A binder at this site on an IS200/IS605 family transposase from Bacillota faces a mixed chemical problem. Strands expose valines and cysteines among histidines, while the adjoining loops carry charged and aromatic groups, so nonpolar surface must be covered without stranding its polar neighbours.

Target sequence: MEKEILNINKNQLSYGRGYVYSLQYHLVWCTKYRKKVLKDGIDLECKKMLQDLAEEYQFQILAMEVMPDHIHMLVDCRPQFYISDMIKIMKGNLARQMFLVHPELKKELWGGHLWNPSYCAVTVSDRSREQVSAYIEGQKEKEKRKL

Starting minibinder, 66 residues: MTEEERDKKGALDMMLIALEYLRKAGMSKARLRRIARSMAEQAKGLFQSEEEYEEFVRKLEEIIEQ

Computed backbone of the complex, before any changes:
Amino acid sequence: MEKEILNINKNQLSYGRGYVYSLQYHLVWCTKYRKKVLKDGIDLECKKMLQDLAEEYQFQILAMEVMPDHIHMLVDCRPQFYISDMIKIMKGNLARQMFLVHPELKKELWGGHLWNPSYCAVTVSDRSREQVSAYIEGQKEKEKRKL
Amino acid sequence: MTEEERDKKGALDMMLIALEYLRKAGMSKARLRRIARSMAEQAKGLFQSEEEYEEFVRKLEEIIEQ
């Protein structure tokens, strides 16, 4: 029996011209009214579309699960991408395609909205704020000890 | 229930769902408490009664202590 393990390489960095980054976000958003419509193949279609969008918009999906009433993802994105714009792209493209391919969804979602308008985005780090603060604040003391 | 009220409920549920995933992913309790504090602050204006707000805060705390 194998279990799927979220394999986050804490030391992995992404590179662009003139910069290095690790901008990882845990994203969650829900269907409108928490309707359990992302199932019976629609969930797999959502996954495929999100993977295609990641290639098109050049961000990385490090982990993803589509549940019947919500999607959660771990993504790495470039500094030039606003996280809100990336989420709008994903939600908008999914909604358009799902209503086009699955018109029966309108019976449960008659307002024409697949998604709750909100989302949750949390940055992911392998260091606590306390660890980073202590390092930053300690830099002058470390310099004083050098001869 | 109005559409605005249903959207607010969905947003609150989403916060609980997100916090639970972060806990299951192994995020430290200290970090989870900071996130929950931010969630509670963002959600505060969505409640008409202090009792409903305090119940939401308790749900956040219960997730952290699982």

Every structure and change in binding here is a prediction, and none is measured. Each step compares one binder substitution with the reference, the best design so far.

Q: Step 1 makes L22V in the binder's first helix. What happens?

A: Computed binding holds level, and the start remains the reference. Valine touches target H26 and V122 just as leucine does, which suggests that the shorter side chain suffices.

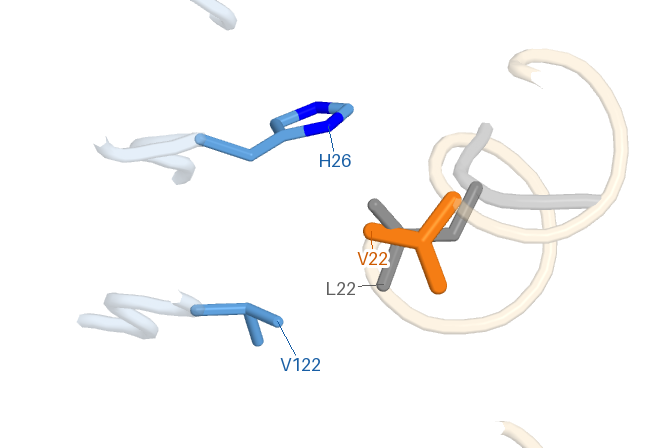
Binder L22V beside target H26 and V122, with the old side chain gray, the new one orange and target residues blue. These views use one predicted model apiece and draw its polar contacts as dashes; a bond that most other predictions lack is treated as absent in the text.

Q: What does E3D, early in that helix, do in step 2?

A: The prediction hardly moves, so E3 stays. Aspartate gives up glutamate's salt bridge to target K32 but hydrogen-bonds to target Y33, perhaps an even trade.

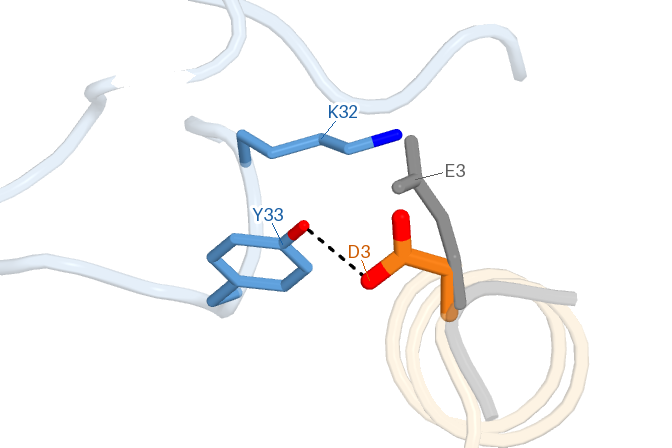
Binder E3D with target K32 and Y33.

Q: How does R31Q, in the second helix, fare in step 3?

A: It roughly ties in the prediction and is not kept. Hydrogen bonding to target T123, including its backbone, gives way to contact with target S128. Arginine's bonds apparently offer little net advantage.

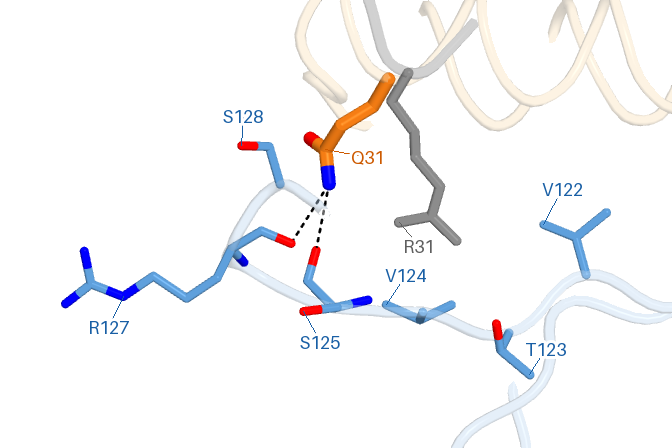
Binder R31Q near target T123 and S128.

Q: Step 4 tries R6Q in the first helix. What follows?

A: Computed binding goes up, and R6Q enters the reference. Both side chains lie against target Y33, while binder M14 shifts a contact from target C120 to N116. Removing a positive charge near a target loop bearing K32 and R34 may help, though the contacts do not establish this.

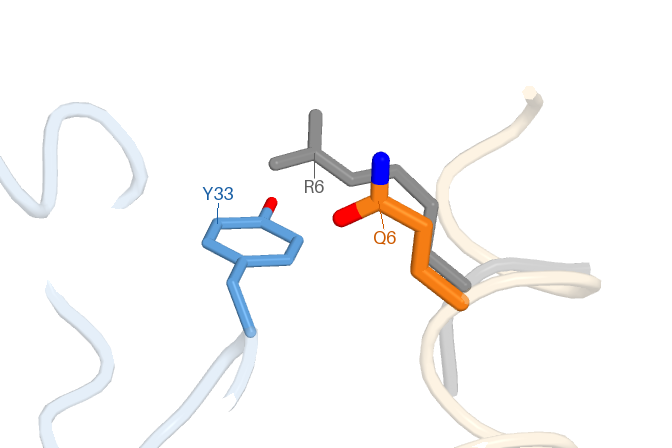
Binder R6Q beside target Y33.

Q: What comes of M14W, midway along the first helix, in step 5?

A: It is predicted to weaken binding greatly and is dropped. Methionine nestles among target V28, W29, C30, N116, S118 and Y119. The tryptophan variant cannot be placed reliably, plausibly because its rigid rings are too large for this pocket.

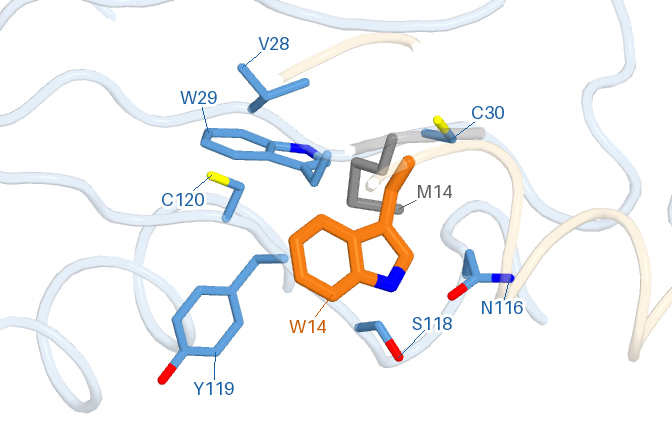
Binder M14W among target V28, C30, S118 and Y119.

Q: And I17V, a helical turn further on, in step 6?

A: It comes out behind in the prediction, so I17 stays. Isoleucine reaches target V28 and H70, whereas valine reaches only H70. Neighbouring contacts also shift, but the missing carbon probably leaves the strand surface less well covered.

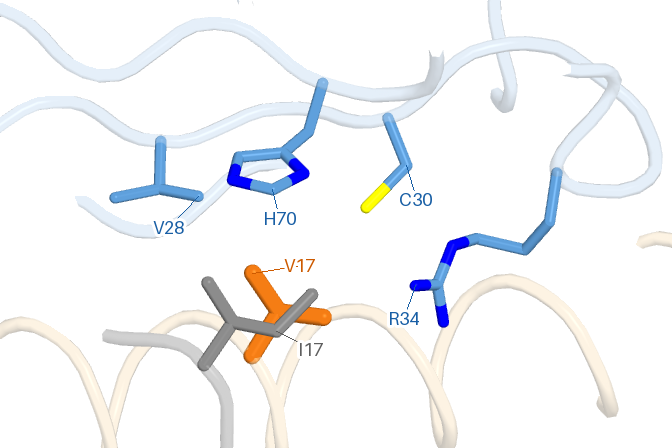
Binder I17V with target V28 and H70.

Q: Step 7 repeats L22V, now with Q6 present. What is the result?

A: Computed binding rises, and the reference becomes R6Q/L22V. Position 22 still meets target H26 and V122. Elsewhere, binder D13 gains contact with target R34, binder Y21 leaves target H26, and binder R34 leaves the like-charged target R129. These adjustments may explain the difference from step 1.

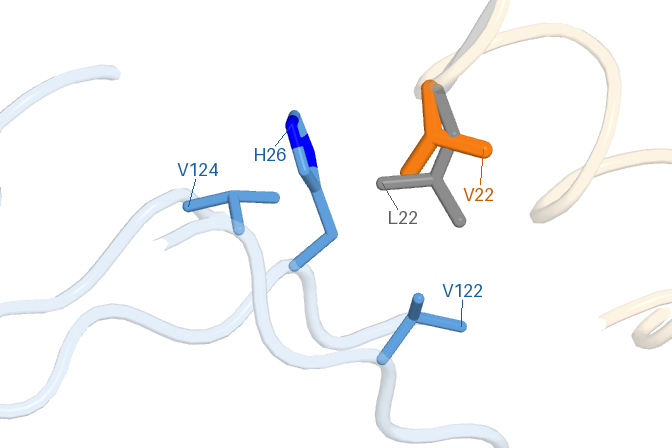
Binder L22V near target H26, V122 and V124, with the old binder laid onto the new pose.

Q: How does I17V behave on this reference, in step 8?

A: Computed binding falls steeply, and I17 is retained. No dependable pose emerges, so new contacts cannot be read. The result fits the idea that isoleucine's span across target V28 and H70 helps seat the helix.

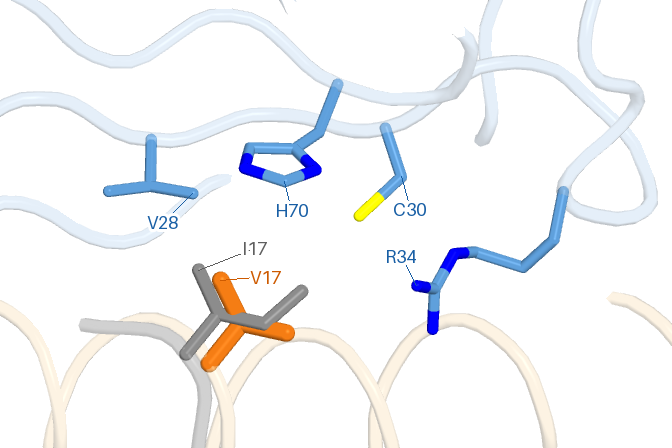
Binder I17V amid target V28, C30, R34 and H70.

Q: Step 9 puts Y21Q in the first helix. Where does it land?

A: Far behind in the prediction, leaving the reference unchanged. Tyrosine rests against target V28, H70 and H72 and hydrogen-bonds to H70. Glutamine engages only H72, and its hydrogen bond there seems a poor replacement for a broad aromatic face.

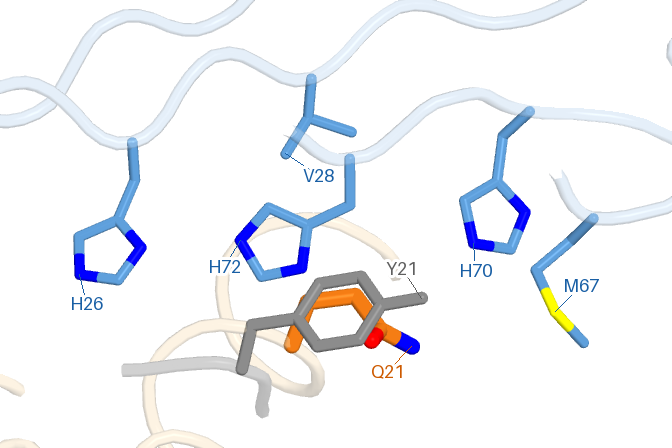
Binder Y21Q with target V28, H70 and H72.

Q: What is the effect of I35V, in the second helix, in step 10?

A: It is predicted to strengthen binding, making R6Q/L22V/I35V the reference. Both residues touch target V122 and no other contact changes, so the contacts leave this gain unexplained.

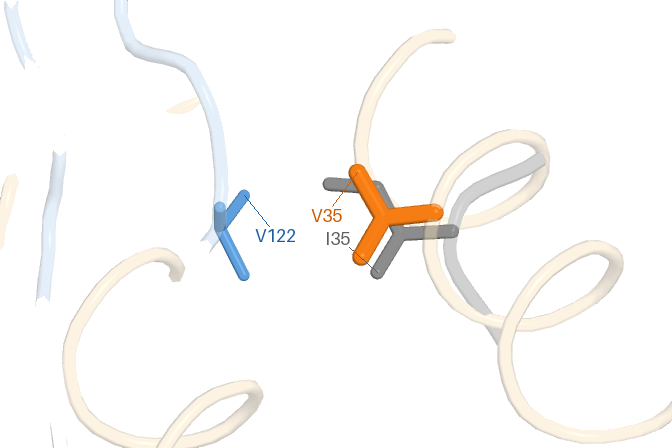
Binder I35V beside target V122.

Q: Step 11 makes F47A in a binder loop. What changes?

A: Computed binding is about the same, and F47 stays. Neither residue makes lasting contact with the target, which probably explains why the ring is not missed.

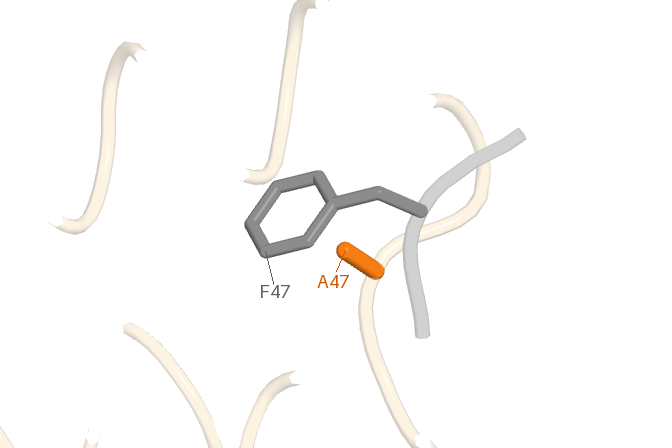
Binder F47A, with no target residue close enough to draw.

Q: What about M14T in step 12?

A: The prediction is a draw, so M14 remains. Threonine keeps target V28 and Y119 and adds C120, but loses W29, C30, N116 and S118. Taken with step 5, this suggests that the pocket tolerates a smaller occupant much better than a bulkier one.

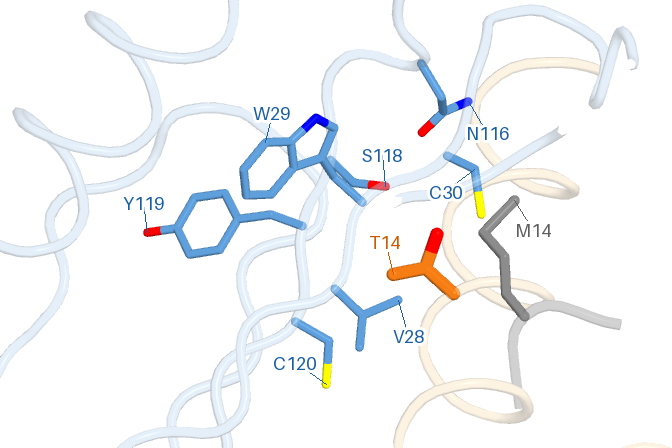
Binder M14T among target V28, Y119 and C120.

Q: How does V35W do in step 13?

A: Computed binding goes down sharply, and the substitution is discarded. Tryptophan keeps target V122 and adds C120, but binder I17 loses target V28 and binder V22 loses target V122. Despite some new contacts elsewhere, the large rings seem to disturb the seating of the first helix.

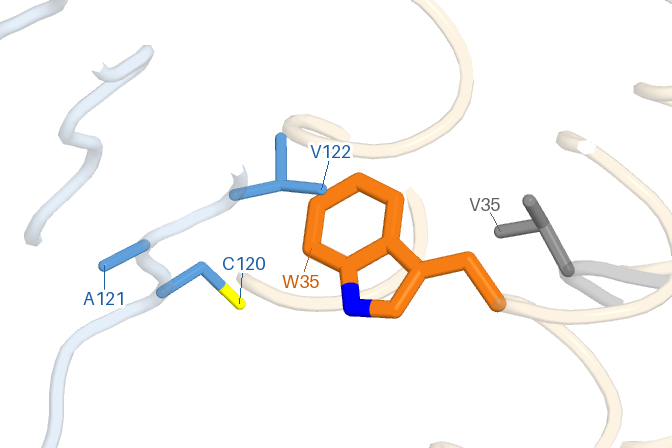
Binder V35W near target C120, A121 and V122.

Q: Step 14 tries V35K at the same position. What results?

A: It comes out far ahead in the prediction, and the reference becomes R6Q/L22V/I35K. Lysine preserves the contact with target V122 and adds hydrogen bonding to target T123, backbone included. Its slender chain can plausibly cover the valine while delivering an amine to polar partners. The pose also shifts and binder R34 forms a salt bridge with target D126, which may contribute.

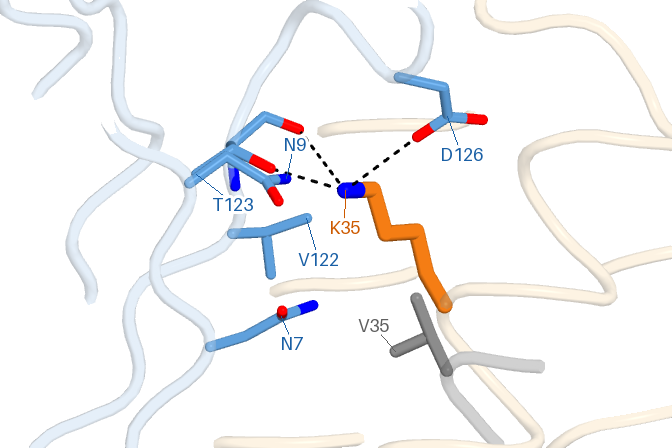
Binder V35K with target V122, T123 and D126.

Q: What does the charge reversal E3K do in step 15?

A: It is predicted to weaken binding severely, so E3 stays. Glutamate lies against target K32 and Y33 and pairs with the charge of K32, whereas lysine only grazes target Y33 and W110. Since E3D loses that salt bridge without evident cost, repulsion from K32 or loss of a hold on this loop is the likelier cause.

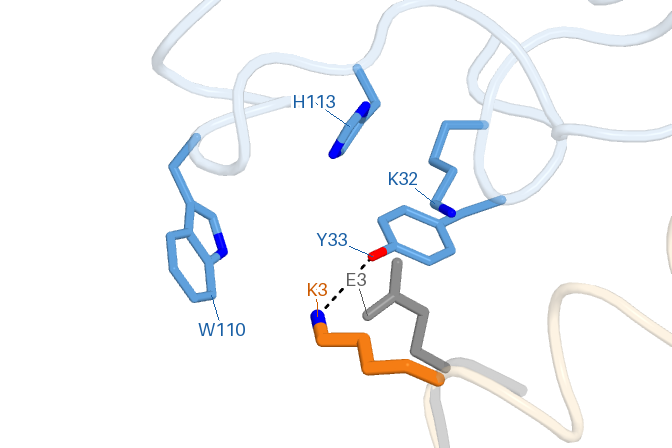
Binder E3K near target K32, Y33 and W110.

Q: Step 16 revisits M14T with K35 present. How does it compare?

A: Computed binding is again essentially unchanged, and M14 is kept. Threonine makes the same smaller footprint on target V28, Y119 and C120. Binder E3 gains a hydrogen bond to target Y33 and binder M39 meets target V132, possibly offsetting the lost contacts.

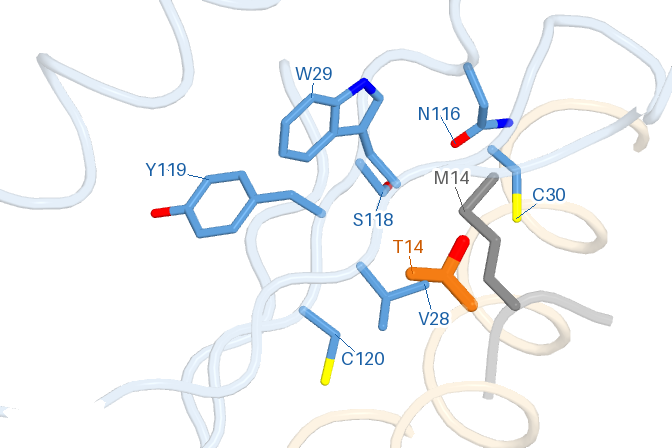
Binder M14T beside target V28, C30, Y119 and C120.

The best design overall is R6Q/L22V/I35K, whose predicted binding is far stronger than the start's and whose interface is modelled with confidence.

Final sequence: MTEEEQDKKGALDMMLIALEYVRKAGMSKARLRRKARSMAEQAKGLFQSEEEYEEFVRKLEEIIEQ

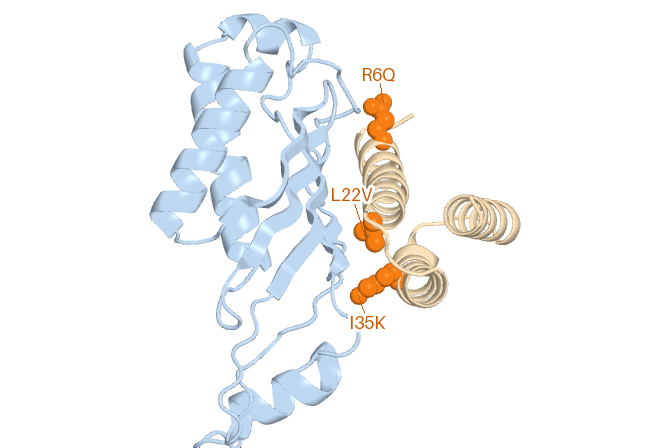
The final complex, with the target pale blue, the binder pale orange and the R6Q/L22V/I35K side chains as orange spheres.

Against this target, the predictions favor a first helix that covers the strands with closely fitted side chains: isoleucine at binder position 17 across target V28 and H70, and tyrosine at 21 against target H70 and H72. Binder position 14 accepts methionine or threonine, and valine helps at 22 once Q6 is present. Facing the target loop at K32 and Y33, they favor an acidic residue at 3 and glutamine over arginine at 6.

On the second helix, they favor lysine at 35 reaching target V122 and T123, in a pose that pairs binder R34 with target D126. The binder changes to avoid, by these predictions, are tryptophan at 14 or 35, valine at 17, glutamine in place of the ring at 21, and a positive charge at 3.